Scientist: Which surface does this nanobody cover on its target, a DUF4258 domain-containing protein from Pseudomonadota?

Target: MNITHHGELRQQQRGIPSAIVDLVLTYGSRVYDNQGGVTKYLDRRSRKAIERDKGREFVKRYSNQMNVYVVQSAIDGRVITCGHRHTRINRH

Starting nanobody: QVQLVESGGGLVQAEGSLRLSCLVSGDISSNDDLGWYRQAPGKQREFVARIDGGDGAYYADSVRGRFTISKDNSKKTLYLQMGSLQPEDTAVYYCRLDSSEFYWGQGTQVTVSS

Modelled complex:
Amino acid sequence: MNITHHGELRQQQRGIPSAIVDLVLTYGSRVYDNQGGVTKYLDRRSRKAIERDKGREFVKRYSNQMNVYVVQSAIDGRVITCGHRHTRINRH
Amino acid sequence: QVQLVESGGGLVQAEGSLRLSCLVSGDISSNDDLGWYRQAPGKQREFVARIDGGDGAYYADSVRGRFTISKDNSKKTLYLQMGSLQPEDTAVYYCRLDSSEFYWGQGTQVTVSS
Repeated sequence: MNITHHGELRQQQRGIPSAIVDLVLTYGSRVYDNQGGVTKYLDRRSRKAIERDKGREFVKRYSNQMNVYVVQSAIDGRVITCGHRHTRINRH
Repeated sequence: QVQLVESGGGLVQAEGSLRLSCLVSGDISSNDDLGWYRQAPGKQREFVARIDGGDGAYYADSVRGRFTISKDNSKKTLYLQMGSLQPEDTAVYYCRLDSSEFYWGQGTQVTVSS
């Protein structure tokens, strides 16, 4: 996982396990911004892919921890920050 | 495991046209995005165009109206049709697959002479 110092601090402050960040990076849908970042988050398509690969019980067990977003650099993919979602992320 | 190979670069006169191809080997998910980036000498690599799994196309302002991105899923090939080329379009053009990670091709040189 390529993560900046700021991204690492936000993960620690928000109590987001590294396994959940990895899940978002692997299965997340992407929203590209005009400031050199891409936001990843788990949606219904993501959860189906997770269920296919890891099973239904995995998704049920960790469902309440999956409402997470991760922001990466759009060029090199390093993690800039992460956090908990409160609203739907708009796709462009 | 994923490899991208660009082709179709070369020398072209201003106002000319060129079509770049990118052959993608390996597994591609319907959630993956494919795109083109370019890097001119002395400049940072910049976004040119992207096509998503739903065939939505997105372009940098500097190329909108002149370039067209497309793909052929059966051939696993991404295309960039470049028209009305200008000397400032001179760059190494890179194909990229956006999956869980970003996978880059080796690049193909495009040179537009005045």

Colleague: Mainly a patch of strands and loops bearing the target's Arg30, Tyr32, Val38, Lys40, Ala74 and Ile75, flanked by helices. Numbering is sequential along each chain. These structures and effects come from a prediction model, with no binding measured. Each round is compared with the baseline, the best design so far, which changes only when a variant beats it.

Scientist: Take leucine in place of the binder's Arg96 and methionine in place of Phe102, both in CDR3. The arginine hydrogen-bonds to the backbone of target Ala74 and Ile75; the phenylalanine rests on Val38, Ala74 and Gly77. Is this likely to strengthen binding?

Colleague: No, it probably weakens it greatly. No reliable pose emerges. Losing the hydrogen bonds and ring together may be too much for this starting design.

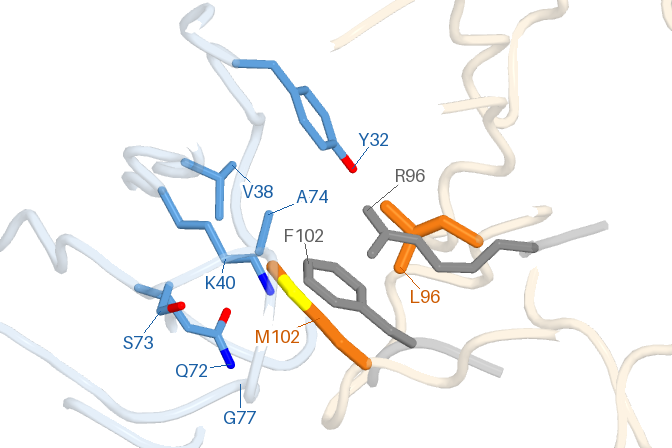
Leucine in place of Arg96 and methionine in place of Phe102 near target Val38, Ala74 and Gly77, with old side chains gray, new ones orange and target residues blue. The close-ups each come from a single predicted structure, whose polar contacts are dashed; a bond that most other predictions lack is treated as absent in the text.

Scientist: In CDR2, binder Arg50 lies against target Tyr32, while Asp52 has no steady contact. Do alanine in place of Arg50 and asparagine in place of Asp52 leave predicted binding better or worse?

Colleague: Better, and both enter the baseline. Alanine still meets Tyr32, asparagine grazes target Arg45, and binder Asp33 now packs against target Arg30. Less bulk may let the surfaces settle together, though neither substitution is isolated.

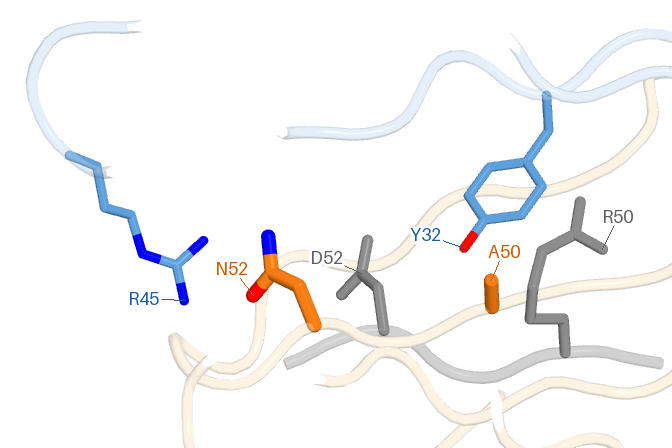
Alanine in place of Arg50 and asparagine in place of Asp52, with target Tyr32 and Arg45.

Scientist: Binder Asp32, in CDR1, brushes target Arg30, as Asn52 does target Arg45. With proline in place of Asp32 and lysine in place of Asn52, is affinity predicted to rise or fall?

Colleague: It falls sharply, with no dependable pose. Proline could distort the loop, or the target's arginines could repel lysine.

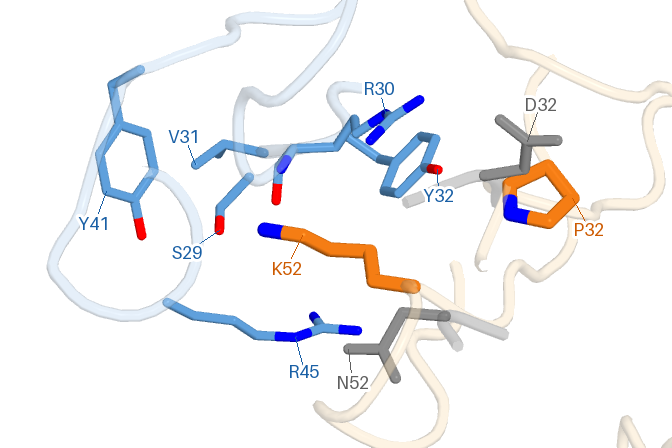
Proline in place of Asp32 and lysine in place of Asn52, overlaid on the baseline pose near target Arg30 and Arg45.

Scientist: Binder Asp98 forms salt bridges with target Arg30 and Lys40, which Ser99 lightly touches. Will modelled binding be less tight with glutamate in place of Asp98 and glycine in place of Ser99?

Colleague: Yes, much less, and the pose becomes uncertain. Glutamate's extra length may misplace the charge, or glycine may loosen CDR3.

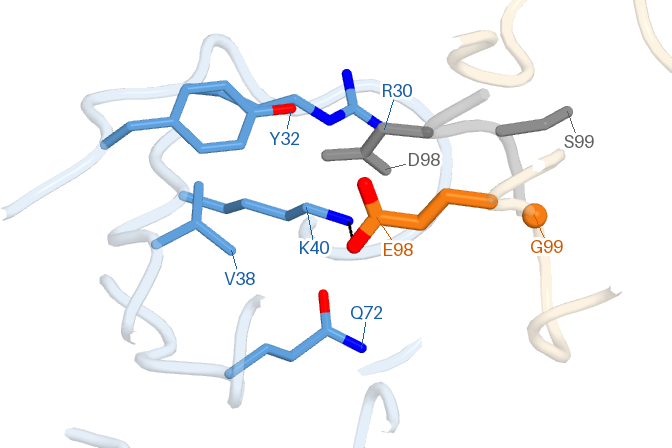
Glutamate in place of Asp98 and glycine in place of Ser99, with target Arg30 and Lys40.

Scientist: Binder Arg96 now bonds to target Ala74's backbone, and Phe102 covers Gln72, Ala74 and Gly77. Are asparagine in place of Arg96 and methionine in place of Phe102 likely to strengthen binding?

Colleague: Yes, likely, and both are kept. Asparagine has no stable contact, but methionine adds target Val38, perhaps because its flexible chain follows the surface. Binder Ser100 also gains contacts with target Leu25 and Gln72. The credit belongs to the pair.

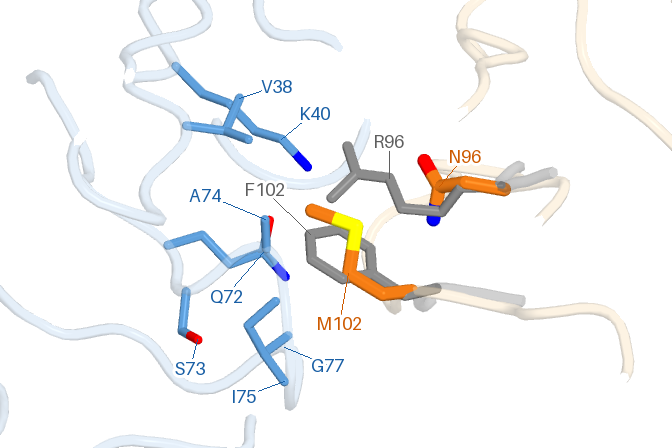
Asparagine in place of Arg96 and methionine in place of Phe102, with target Val38, Gln72 and Ala74.

Scientist: Binder Tyr58 leans on target Tyr32, and Glu101 skims Gln72. Tell me how predicted binding fares with leucine in place of Tyr58 and tyrosine in place of Glu101.

Colleague: Worse. Leucine still reaches Tyr32, while the new tyrosine finds no steady partner. Such small contact changes don't explain the loss.

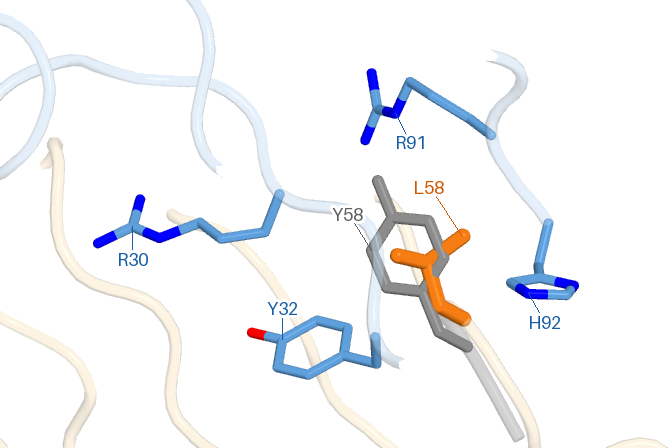
Leucine in place of Tyr58, with target Arg30 and Tyr32.

Scientist: Binder Ala50 sits against target Tyr32. Does isoleucine in place of Ala50 gain or lose computed affinity?

Colleague: It loses a great deal, leaving no trustworthy pose. A branched side chain probably crowds the tyrosine.

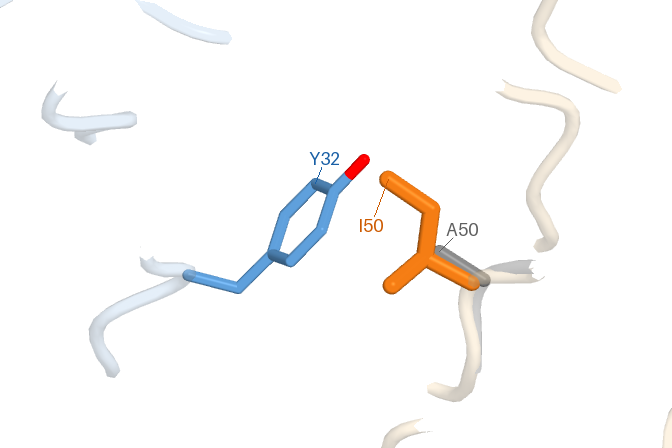
Isoleucine in place of Ala50, overlaid on the baseline pose beside target Tyr32.

Scientist: Will predicted binding be less tight with arginine in place of Ala50, at that same tyrosine, and glycine in place of the binder's Asp55, which has no steady contact?

Colleague: Yes, far less. Glycine makes no stable contact either. Arginine meets target Tyr32, but binder Asp33 and Phe47 lose their packing on it. That again suggests crowding, although glycine may contribute.

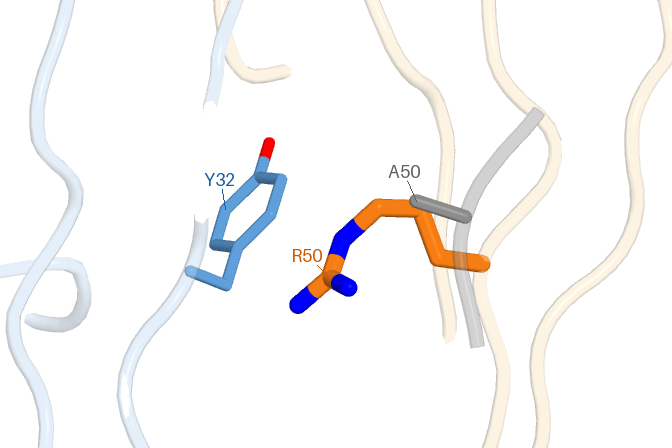
Arginine in place of Ala50, beside target Tyr32.

Scientist: Binder Asp32 grazes target Arg30, and Met102 spans Val38, Gln72, Ala74 and Gly77. Are serine in place of Asp32 and threonine in place of Met102 likely to strengthen binding?

Colleague: No, they probably weaken it. Serine still grazes Arg30, but threonine only skims Ala74, Ile75 and Gly77, and binder Ser100 loses Leu25 and Gln72. Threonine seems too short, though the lost charge could matter too.

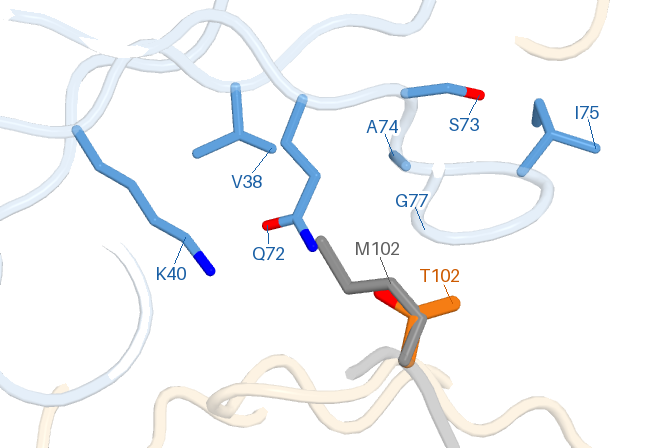
Threonine in place of Met102, with target Val38, Gln72, Ala74 and Gly77.

Scientist: Binder Ser30 just reaches target Arg52, and Tyr58 rests on Tyr32. Is modelled binding better or worse with glutamate in place of Ser30 and methionine in place of Tyr58?

Colleague: Neither; it looks about equal. Methionine keeps the Tyr32 contact, and glutamate forms a salt bridge with Arg52, perhaps too exposed to water to add much.

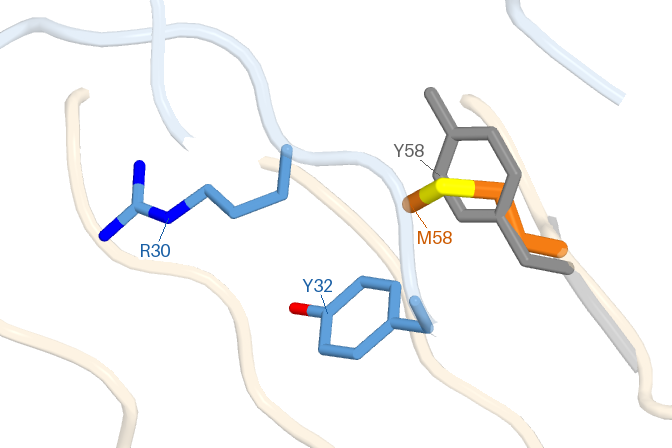
Methionine in place of Tyr58, with target Arg30 and Tyr32.

Scientist: Binder Asn96 has no steady target contact. Explain whether leucine in place of Asn96 gains or loses predicted affinity.

Colleague: It gains, and joins the baseline. Leucine has no steady contact either, so the effect is presumably indirect, perhaps through CDR3's shape. Binder Asp98 gains packing on target Arg30 and a hydrogen bond to Tyr32, and Ser30's backbone bonds to target Arg45. Leu96 with Met102 fares badly in the first round, so the pair apparently depends on the CDR2 substitutions.

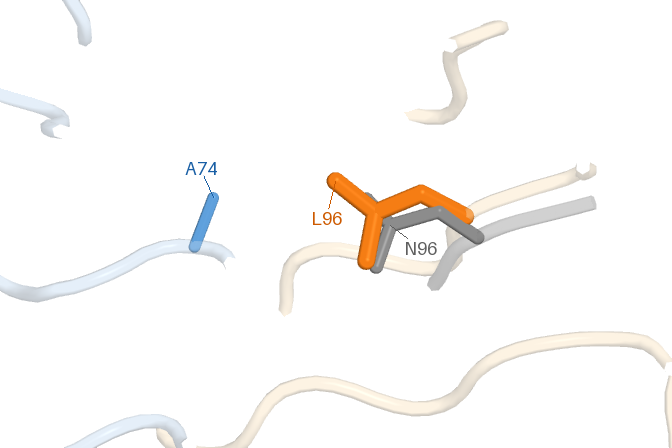
Leucine in place of Asn96, near target Ala74.

Scientist: Binder Gly54 brushes target Arg45; Ser100 touches Leu25 and bonds through its backbone to Gln72. Will computed binding be less tight with serine in place of Gly54 and isoleucine in place of Ser100?

Colleague: No, about equally tight. Serine hydrogen-bonds to Arg45, and isoleucine adds target Met1 and Thr26, but these seem to be peripheral contacts.

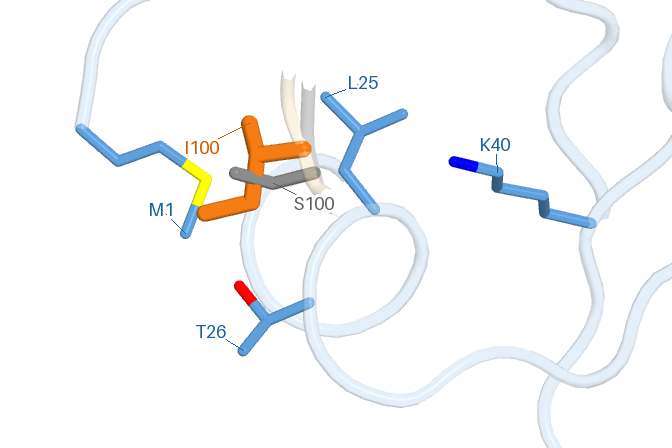
Isoleucine in place of Ser100, with target Met1, Leu25 and Thr26.

Scientist: Binder Asp33 packs against target Arg30 and Tyr32, hydrogen-bonding to the latter, while Ser99's backbone bonds to Lys40. Are glutamine in place of Asp33 and valine in place of Ser99 likely to strengthen binding?

Colleague: No, they probably weaken it severely; the pose is unreliable. Glutamine removes a negative charge beside Arg30, and valine may strain the loop. Either could be responsible.

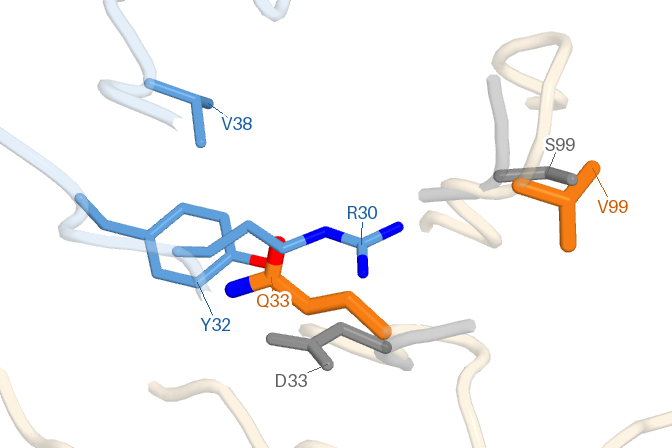
Glutamine in place of Asp33 and valine in place of Ser99, overlaid on the baseline pose near target Arg30 and Tyr32.

Scientist: And leucine in place of Asp33 alone, against those same target residues: better or worse predicted binding?

Colleague: Far worse, again without a credible pose. Leucine offers neither charge nor a side-chain hydrogen bond, suggesting this spot needs aspartate's chemistry.

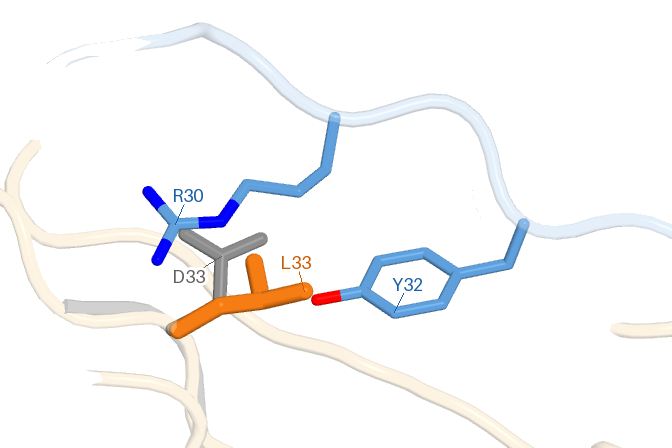
Leucine in place of Asp33, with target Arg30 and Tyr32.

Scientist: Binder Ser100 contacts target Leu25 and Gln72. Does glutamine in place of Ser100 raise or lower modelled affinity?

Colleague: Neither; it is roughly conserved. Both contacts persist, plausibly because the bond to Gln72 uses the binder's backbone, whatever the side chain.

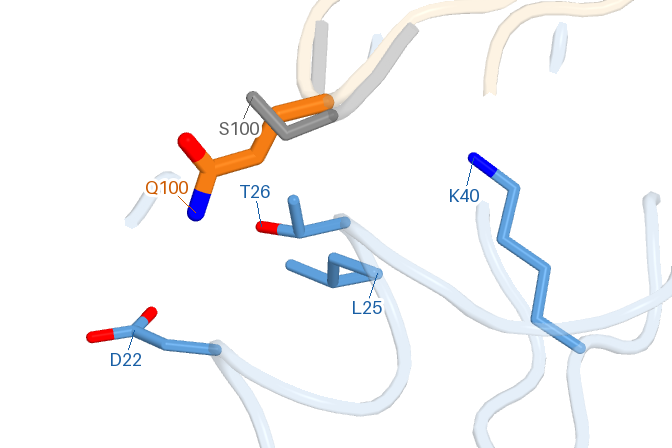
Glutamine in place of Ser100, with target Leu25 and Thr26.

Scientist: Binder Gly54 only grazes target Arg45. Will the target be held less tightly with isoleucine in place of Gly54?

Colleague: No, about equally tightly in the prediction. Isoleucine lies against Arg45, but covering a flexible, charged side chain probably earns little.

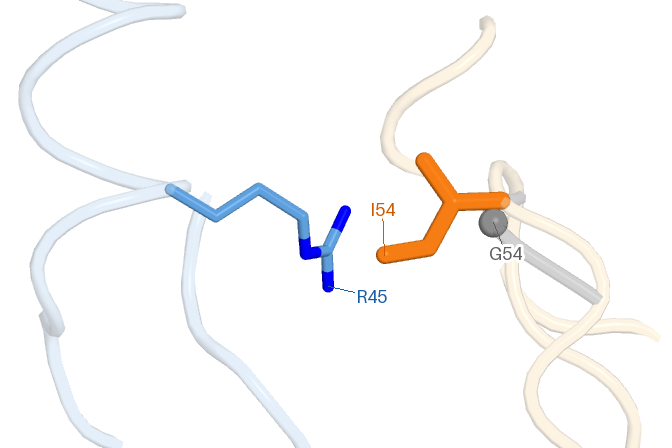
Isoleucine in place of Gly54, beside target Arg45.

Scientist: Binder Gly53 and Glu101 lightly touch target Arg45 and Gln72, respectively. Are arginine in place of Gly53 and lysine in place of Glu101 likely to strengthen binding?

Colleague: No, probably neutral. Lysine finds no steady partner. Arginine hydrogen-bonds to target Ser29 and Tyr27's backbone, but repulsion from nearby Arg30 may cancel the benefit.

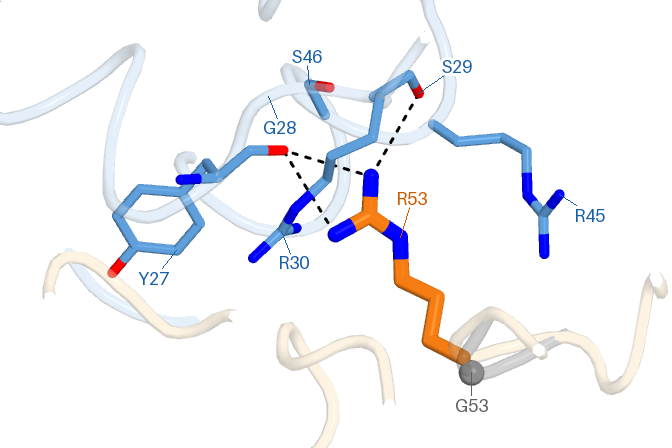
Arginine in place of Gly53, with target Tyr27, Ser29 and Arg30.

Scientist: Which design comes out best?

Colleague: The one with Ala50, Asn52, Leu96 and Met102. It is predicted to bind far better than the start, with a confidently modelled interface.

Final nanobody: QVQLVESGGGLVQAEGSLRLSCLVSGDISSNDDLGWYRQAPGKQREFVAAINGGDGAYYADSVRGRFTISKDNSKKTLYLQMGSLQPEDTAVYYCLLDSSEMYWGQGTQVTVSS

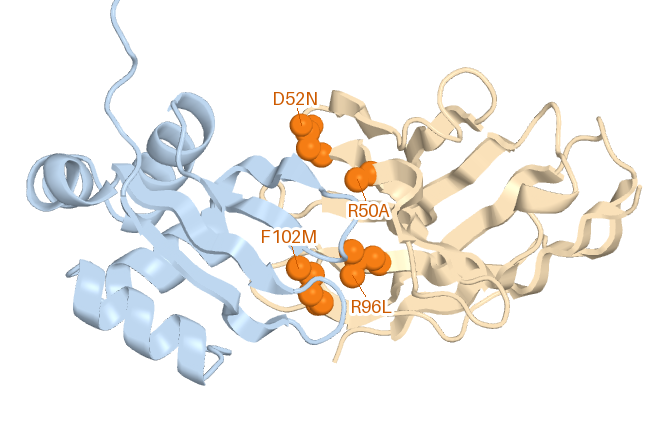
The final complex, with the target pale blue, the binder pale orange and side chains that differ from the start as orange spheres.

Scientist: What does this target want from a binder?

Colleague: The predictions favor short acidic side chains at binder positions 33 and 98, facing the target's Arg30 and Tyr32, with Asp98 also reaching Lys40. They favor a small residue at 50, where it shares target Tyr32 with framework Phe47. A long, nonpolar methionine at 102 suits target Val38, Gln72, Ala74 and Gly77, while framework Trp104 holds Ala74 and Ile75. Leucine is preferred at 96, given the CDR2 substitutions.

Binder positions 54 and 100 tolerate variety, but extra contacts there bring no clear predicted gain. Avoid bulk at 50 and losing the aspartate at 33. On the weaker evidence of paired substitutions, also avoid shortening 102, disturbing Asp98 and Ser99, or combining proline at 32 with lysine at 52.